Biochemist: The target is an endonuclease-reverse transcriptase from Nymphalidae, possibly just one domain of it: MAANKCYFGLLRYLRSKLLSRSIKLLLYKTLLRPILTYGSECWVLSKKDENSLLVFERKILRRIFGAVMENERWRTRYNHELYQMYDEPNVIKTIKIGRLRWAGHVLRMDEARVPKRLLEGRPEGRRSRGRPKLRWLDGVEQDIKILGVTSWRRKASNRSDWRALLDQAKAHPRL

The starting antibody Fv, with each chain numbered sequentially, is: VH: EVKLVESGGGLVKPGGSLKLSCTASGITLSNYAISWVRQIPEKRLEWVASIYGGDLTSYPDSVKGRFTISRDNVRNILYLQMSSLRSEDTALYYCARNPILDYWGQGTLVTVSS VL: DIVMTQAAFSNPVTLGTSASISCRSTKSVVSIPGKKLLYWYLQKPGQSPQLLIYQLSNRVSGVPDRFSSSGSGTDFTLRISRVEAEDVGVYYCAQLQILSVTFGGGTKLEIK

In silico complex, binder last:
Amino acid sequence: MAANKCYFGLLRYLRSKLLSRSIKLLLYKTLLRPILTYGSECWVLSKKDENSLLVFERKILRRIFGAVMENERWRTRYNHELYQMYDEPNVIKTIKIGRLRWAGHVLRMDEARVPKRLLEGRPEGRRSRGRPKLRWLDGVEQDIKILGVTSWRRKASNRSDWRALLDQAKAHPRL
Amino acid sequence: EVKLVESGGGLVKPGGSLKLSCTASGITLSNYAISWVRQIPEKRLEWVASIYGGDLTSYPDSVKGRFTISRDNVRNILYLQMSSLRSEDTALYYCARNPILDYWGQGTLVTVSS
Amino acid sequence: DIVMTQAAFSNPVTLGTSASISCRSTKSVVSIPGKKLLYWYLQKPGQSPQLLIYQLSNRVSGVPDRFSSSGSGTDFTLRISRVEAEDVGVYYCAQLQILSVTFGGGTKLEIK
Repeated sequence: MAANKCYFGLLRYLRSKLLSRSIKLLLYKTLLRPILTYGSECWVLSKKDENSLLVFERKILRRIFGAVMENERWRTRYNHELYQMYDEPNVIKTIKIGRLRWAGHVLRMDEARVPKRLLEGRPEGRRSRGRPKLRWLDGVEQDIKILGVTSWRRKASNRSDWRALLDQAKAHPRL
Repeated sequence: EVKLVESGGGLVKPGGSLKLSCTASGITLSNYAISWVRQIPEKRLEWVASIYGGDLTSYPDSVKGRFTISRDNVRNILYLQMSSLRSEDTALYYCARNPILDYWGQGTLVTVSS
Repeated sequence: DIVMTQAAFSNPVTLGTSASISCRSTKSVVSIPGKKLLYWYLQKPGQSPQLLIYQLSNRVSGVPDRFSSSGSGTDFTLRISRVEAEDVGVYYCAQLQILSVTFGGGTKLEIK
């Protein structure tokens, strides 16, 4: 279907030799990345979704940075080379930090609010035979586990403690 | 949280110039693409300028060459410099955050009349 | 250039019934993985436009679930079930064309 024909107009600009690499990066960061991540703080993010977003981001970065001449041959850049040049969190880390920020906000809401009930409630319905679908909270808890943080619900009630957790997440190498 | 406030509108004669401002709080303008959108008094919404990262700009043909979008990233203010104004430029001018125009100001009225 | 076409008025509806607002574009909506860049805005009398639906079918937080949007390619529909008095206003569709934005002409929702 036509879902794979996105942003052909933008792709022309990303391939343009008239725009500097720095301008192309700022265009990605101020226009395309915000489109890609809008509303993501509330997503339930599967591994398939993560891979799809990462593949798309790398496709854009390769078009911005171009190939490299090595031993008189052109090659595509490796992922680590892209992210060294990019020098920003990848799109998935960007999303996860936003989800953590939202989680702190939601946990500080009154108990009567619908989002807090959903955050603290259990998945409804019978589990299917396969792996059950992750709920939003499962993703947040997995991220916090990677950070090595315990008692995170208690920390969410203190804005200062939660801000420190977010700073830890921003600096974390593998989040 | 995010707040956009337009100012600088007023009455101007055809052929004249006017500079609009949009002051932003709760966001850093250099992190986003930002647009000017105008509303002709009856009902039409019309995009008139956008500024992106690296100060790349875009305009529709109707205003290209007459309008210039710019921003001051230190003061966090977006501008629209309008020149060679015509009566059809009479409108309520909004700033709005790209890419999805999720935050809008209240607008500033520009009237072009002899 | 892209043109987004809307009828200027909906058929008047009785409170509590359903309304549909159509939008048609001359070119296919821009998409990225999992997203179609078609948007719906409501402008209530005396107010600035407000985003209702982003990326074809996603409601902004706080928008009632009686609003829904669907469509494909060049034809799109906003549906409002159980129309309420506060739904009165002008509904705009818009398409983001990377370095430009194109709005429809707006459709005024009228109550009988």

All structures and binding effects here are predicted by computation, not measured.

The first design is VH A33->G + G53->S. VH A33 grazes target T30, and VH G53 makes a backbone hydrogen bond to the same residue. What happens?

Structural biologist: It ranks lower than the start, with no reliable pose to inspect. Glycine adds backbone freedom and serine adds bulk, but I can't separate their effects. The starting design stays.

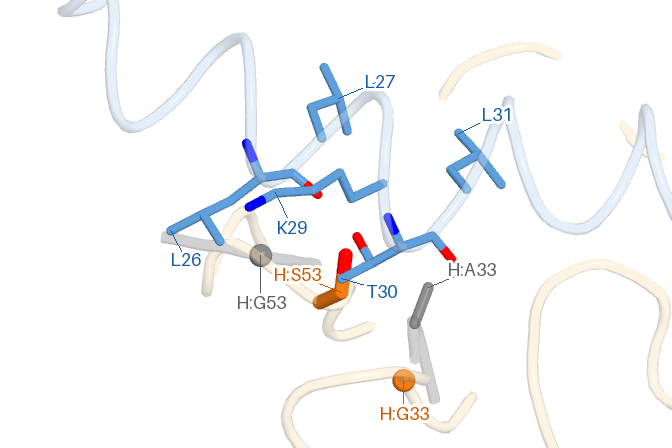
VH A33->G + G53->S overlaid on the earlier pose near target T30 and L31, with old side chains gray, new ones orange and target residues blue. In every panel, a dashed line is a polar contact in that particular model; the text counts only contacts that most of the models share.

Biochemist: VH G54 lightly brushes target I23 and L26. What about G54->Y?

Structural biologist: That also ranks lower, and the complex can't be modelled with confidence. This part of CDR-H2 may need glycine's small size or its unusual backbone angles.

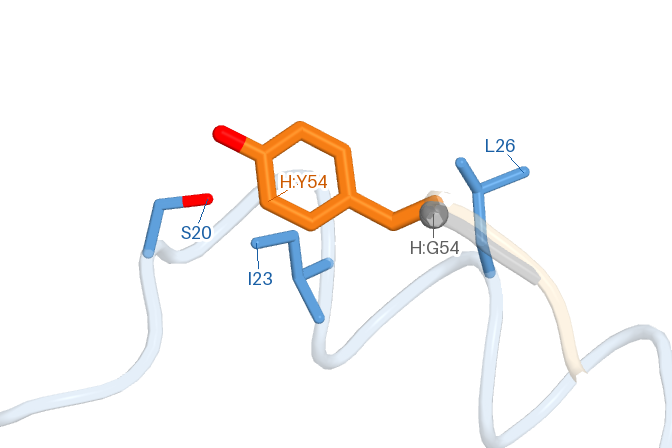
VH G54->Y overlaid on the earlier pose near target S20, I23 and L26.

Biochemist: In CDR-H3, VH P99 rests against target P34 and I35. How does P99->V fare?

Structural biologist: It ranks far higher and becomes the best design so far. Valine keeps target I35 and trades P34 for L31. Elsewhere, VH L56 gains target Y13 and VL L51 gains target Y38. A branched side chain probably fits this hydrophobic stretch of helix better than proline's ring.

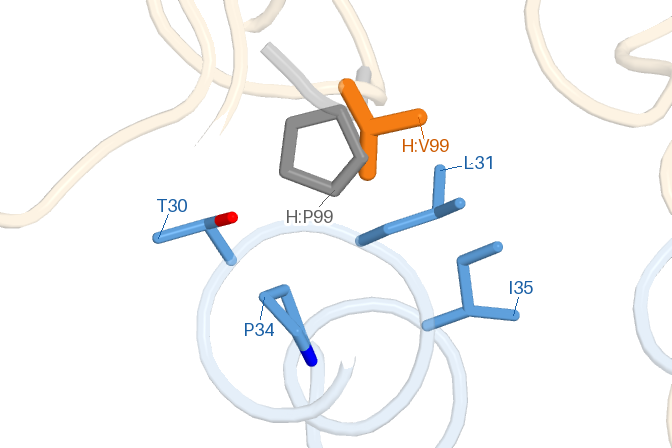
VH P99->V with target T30, L31, P34 and I35.

Biochemist: In that design, VL P33 in CDR-L1 has no consistent contact with the target. What does P33->V do?

Structural biologist: The ranking falls sharply, and no dependable pose emerges. Lost contacts can't explain that. Proline restricts the backbone, so it may help shape the loop in this sequence.

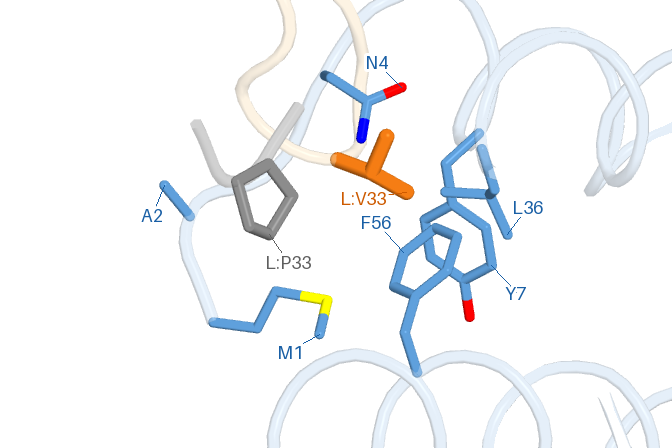
VL P33->V overlaid on the earlier pose near target L36 and F56.

Biochemist: VH L56 lies against target Y13 and L27. Does L56->I matter?

Structural biologist: Yes, it ranks higher, and this change is carried forward with VH V99. Isoleucine keeps both partners and adds target L19 and I23, although VL L96 loses target I35. The two side chains are the same size, so branching nearer the backbone likely suits this nonpolar patch.

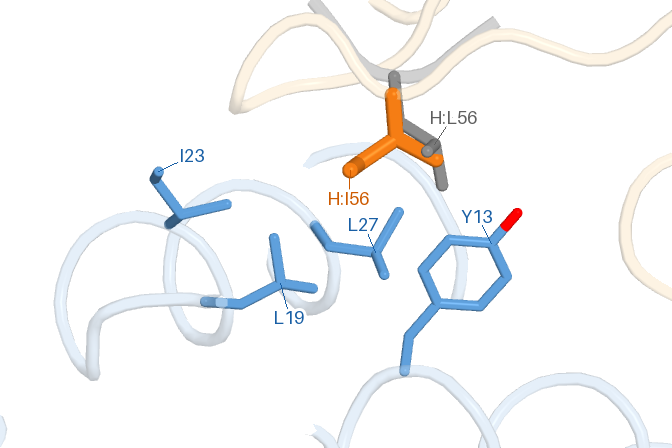
VH L56->I with target Y13, L19, I23 and L27.

Biochemist: With VH I56 in place, VL P33 touches target F56. How does P33->V do on this background?

Structural biologist: Far lower than the best design so far, again without a trustworthy pose. Whatever proline supplies here, the VH change doesn't seem to replace it.

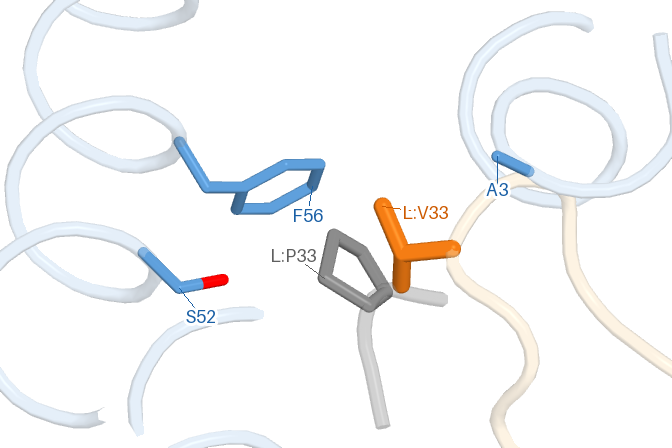
VL P33->V overlaid on the earlier pose near target A3, S52 and F56.

Biochemist: Next is VH G53->L, at the glycine whose backbone bonds to target T30.

Structural biologist: This ranks much lower, and its placement on the target is uncertain. My inference is that the backbone must come very close to the helix to make that hydrogen bond, leaving little room for a side chain. That would also fit the earlier design containing serine here.

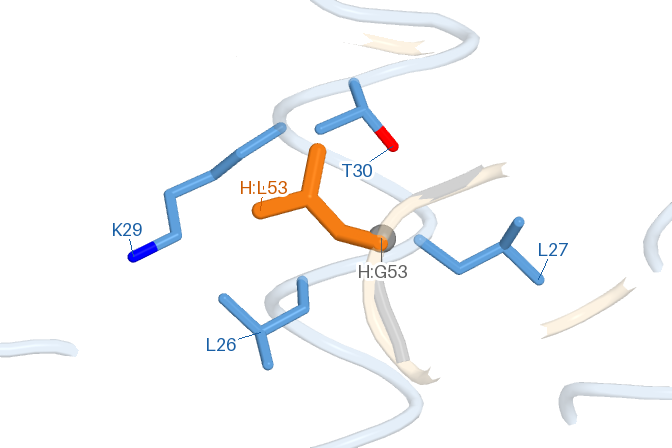
VH G53->L overlaid on the earlier pose near target L26, L27, K29 and T30.

Biochemist: VL Q55 hydrogen-bonds to the backbone of target I35. What comes of Q55->Y?

Structural biologist: A lower rank, even though tyrosine keeps that bond and adds contact with target Y38. VL K35 gains target W43 and VL L96 regains target I35, while VL I98 loses target L10. The ring may nudge neighboring loops, but the contacts don't clearly explain the drop.

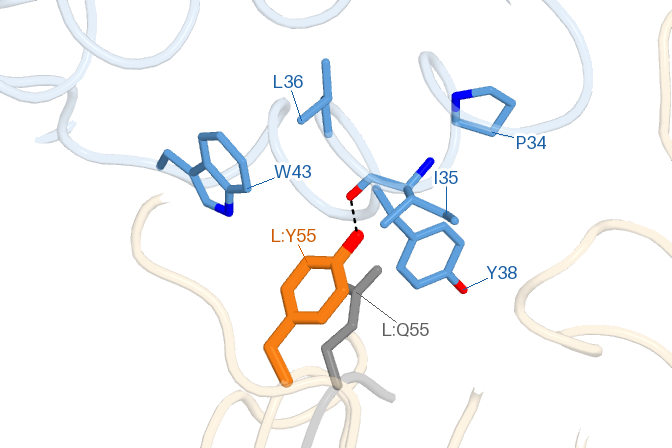
VL Q55->Y with target I35, Y38 and W43.

Biochemist: Back at VH A33, which only skims target T30, what about A33->L?

Structural biologist: It ranks far lower. Leucine makes only glancing contact with target T30 and L31, and VH I56 loses target Y13 and L19. The extra bulk seems to disturb nearby packing while adding little of its own.

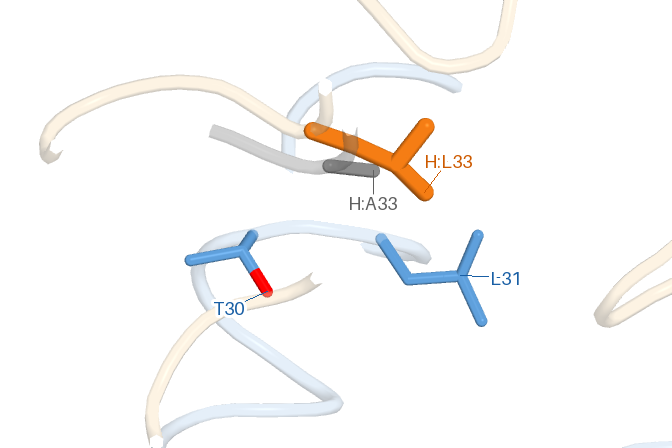
VH A33->L with target T30 and L31.

Biochemist: Now VH Y52->F + G54->T. The tyrosine sits on target L27 and L31, and the glycine is just within reach of target I23 and L26.

Structural biologist: The pair ranks far lower, and the pose shifts. VH F52 keeps only target L31, and VH T54 just brushes target L26. The bond from VH G53 to target T30 goes, as does the hold of VH I56 on target Y13 and L19. New contacts from VL L96 and I98 apparently don't compensate. This design alone can't tell us which change is responsible.

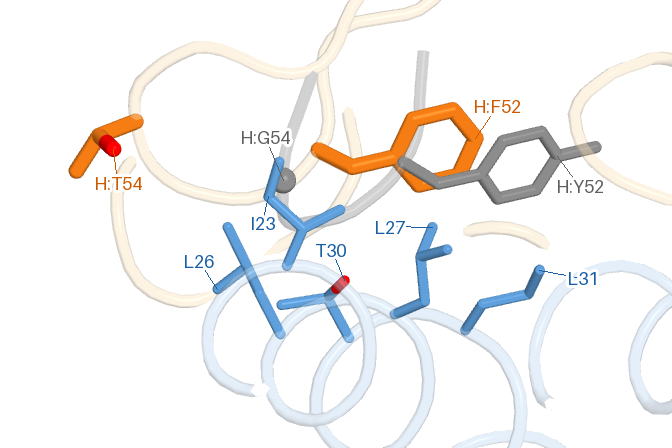
VH Y52->F + G54->T with target I23, L26, L27, T30 and L31.

Biochemist: In CDR-L3, VL L99 leans on target Y13. And L99->V?

Structural biologist: It ranks about level with the best design so far, so leucine stays. Valine contacts target G9 instead, VL L96 picks up target I35, and VL I98 lets go of target C6. The gains and losses may simply cancel.

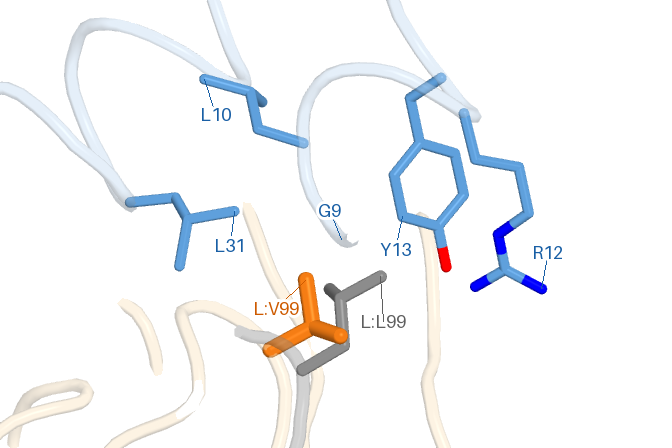
VL L99->V with target G9, Y13 and L31.

Biochemist: What does VH G54->T do alone, replacing the glycine that skims target I23 and L26?

Structural biologist: It ranks far lower even without the VH Y52 change. Threonine barely reaches target L26, the VH G53 bond to target T30 disappears again, and VH I56 loses target Y13. VL I32 and I98 gain contacts, to no apparent benefit. With both tyrosine and threonine doing poorly, the loop probably depends on glycine to seat against the helix.

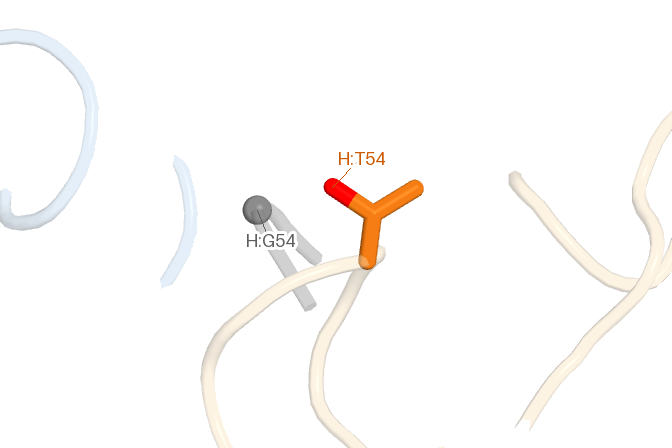
Close-up of VH G54->T, with the earlier binder overlaid on the new pose.

Biochemist: VL Y54 is a framework residue lying against target Y38 and G39. How about Y54->I?

Structural biologist: The design ranks lower. Isoleucine retains target Y38 but not G39, while VL K35 gains target W43. A broad, flat ring likely covers this target loop better than a compact branched side chain.

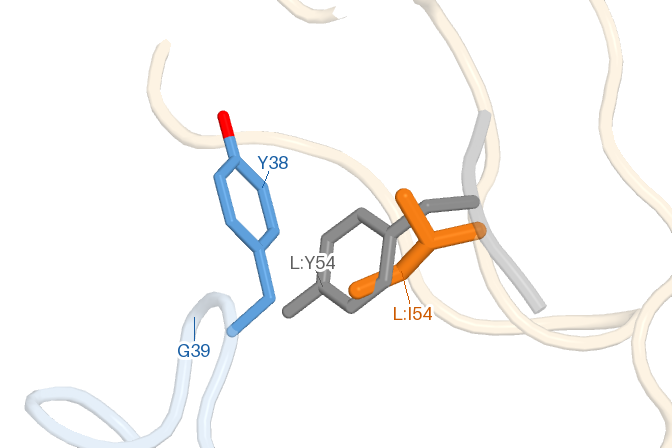
VL Y54->I with target Y38 and G39.

Biochemist: And VH Y52->L, at the tyrosine over target L27 and L31?

Structural biologist: Lower than the best design so far. Leucine touches the same target residues, and VL L96 gains target I35, so the contacts offer no explanation. Tyrosine may fill the space more completely.

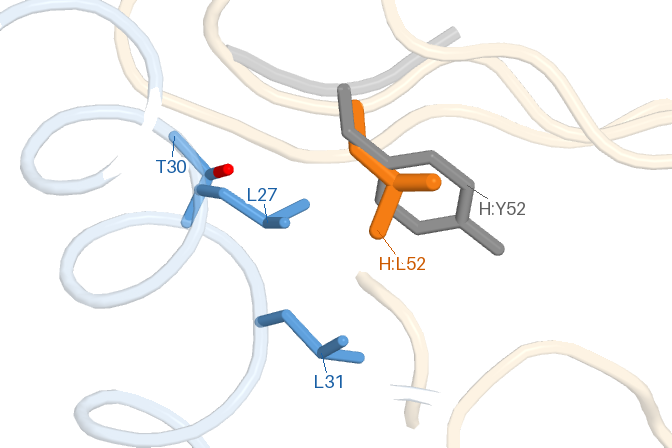
VH Y52->L with target L27, T30 and L31.

Biochemist: Consider VL P33->A + I98->L. The proline meets target F56, and the isoleucine nestles among target C6, G9, L10 and L31.

Structural biologist: Together they rank much lower and give no convincing pose. Loosening CDR-L1 could be the cause, and so could reshaping a closely surrounded side chain in CDR-L3. Neither change appears alone, so the question stays open.

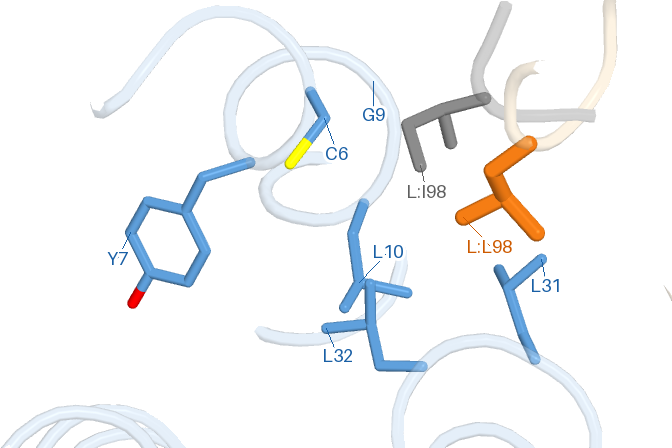
VL I98->L overlaid on the earlier pose near target C6, G9, L10 and L31.

Biochemist: VL K35 runs alongside target I35 and L36. What is the effect of K35->L?

Structural biologist: It lowers the rank. Leucine hardly touches target I35 and misses L36, and VL I98 loses target C6. Lysine's long carbon chain can pack against hydrophobic residues while its charged tip stays in water, and leucine probably lacks that reach.

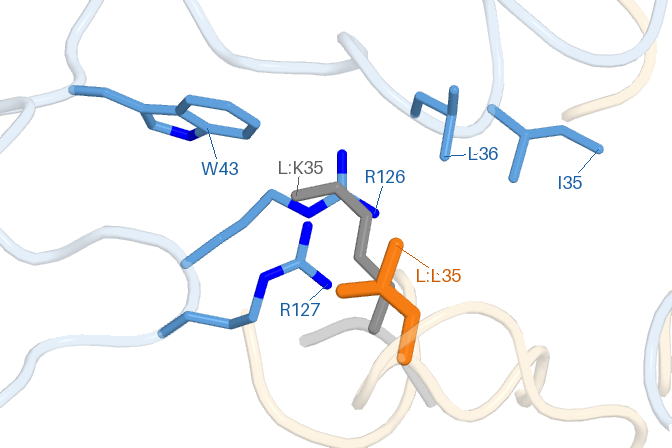
VL K35->L with target I35, L36 and W43.

Biochemist: Then there is VL S31->E + P33->V. In the best design so far, the serine grazes target C6 and the proline contacts target F56.

Structural biologist: This ranks higher, and both changes are kept. VL V33 settles against target L36, S52, L53 and F56, VL E31 just brushes target A2, and VL L96 regains target I35. Valine alone ranked far lower on the same background, so its effect depends on the glutamate. Perhaps glutamate favors a loop shape that presents valine to this mostly hydrophobic patch, though its own slight contact doesn't show how. Without a design carrying S31->E alone, I can't say how much valine adds.

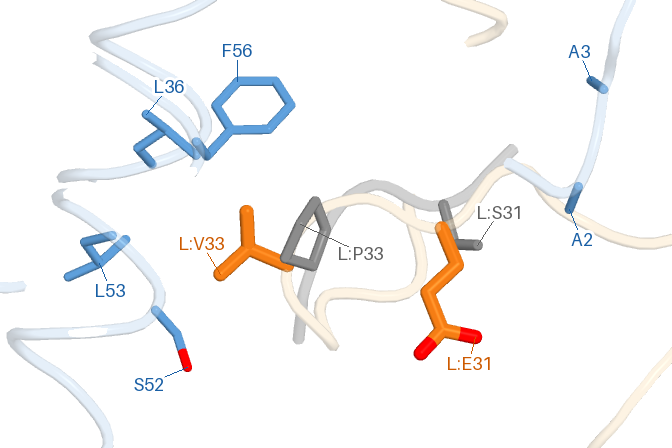
VL S31->E + P33->V with target A2, L36, S52, L53 and F56.

Biochemist: Which design is best overall?

Structural biologist: That last one, carrying VH L56->I + P99->V and VL S31->E + P33->V. It ranks far higher than the start, and its predicted interface is confident. Its sequence is: VH: EVKLVESGGGLVKPGGSLKLSCTASGITLSNYAISWVRQIPEKRLEWVASIYGGDITSYPDSVKGRFTISRDNVRNILYLQMSSLRSEDTALYYCARNVILDYWGQGTLVTVSS VL: DIVMTQAAFSNPVTLGTSASISCRSTKSVVEIVGKKLLYWYLQKPGQSPQLLIYQLSNRVSGVPDRFSSSGSGTDFTLRISRVEAEDVGVYYCAQLQILSVTFGGGTKLEIK

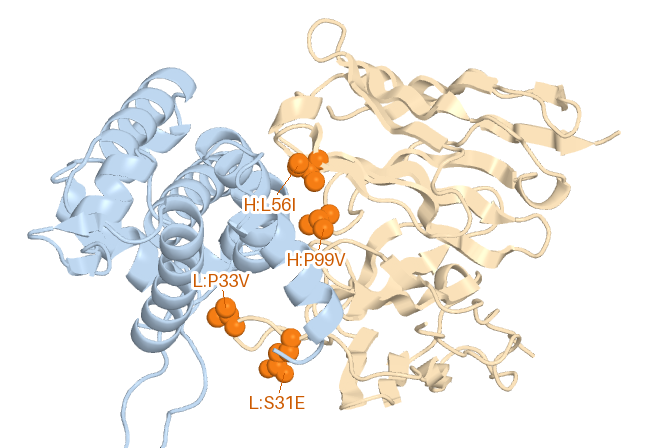
The whole final complex, with the target pale blue, the binder pale orange and side chains that differ from the start as orange spheres.

Biochemist: So what does this target want from a binder?

Structural biologist: The predictions favor closely fitted hydrophobic side chains along its helices. VH I56 covers target Y13, L19, I23 and L27, and VH V99 meets target L31 and I35. VL I98 lies on target L10, L31 and L32, and VL V33 reaches the patch around target F56, but is favored only alongside VL E31. VL position 99 accepts leucine or valine.

Tyrosine is preferred at VH 52, over target L27 and L31, and at VL 54, where it surrounds target Y38 together with VL L51 and VH I100 and D102. Hydrogen bonds run from VH D102 to target Y38, from VL Q55 to the backbone of target I35, and from the VH G53 backbone to target T30. VL 35 favors lysine's long reach to target L36.

The predictions argue against adding bulk at VH A33, G53 or G54, putting a ring at VL 55, swapping those tyrosines for aliphatic residues, or changing VL P33 to valine by itself. They favor shape and loop context over simply adding hydrophobic contact.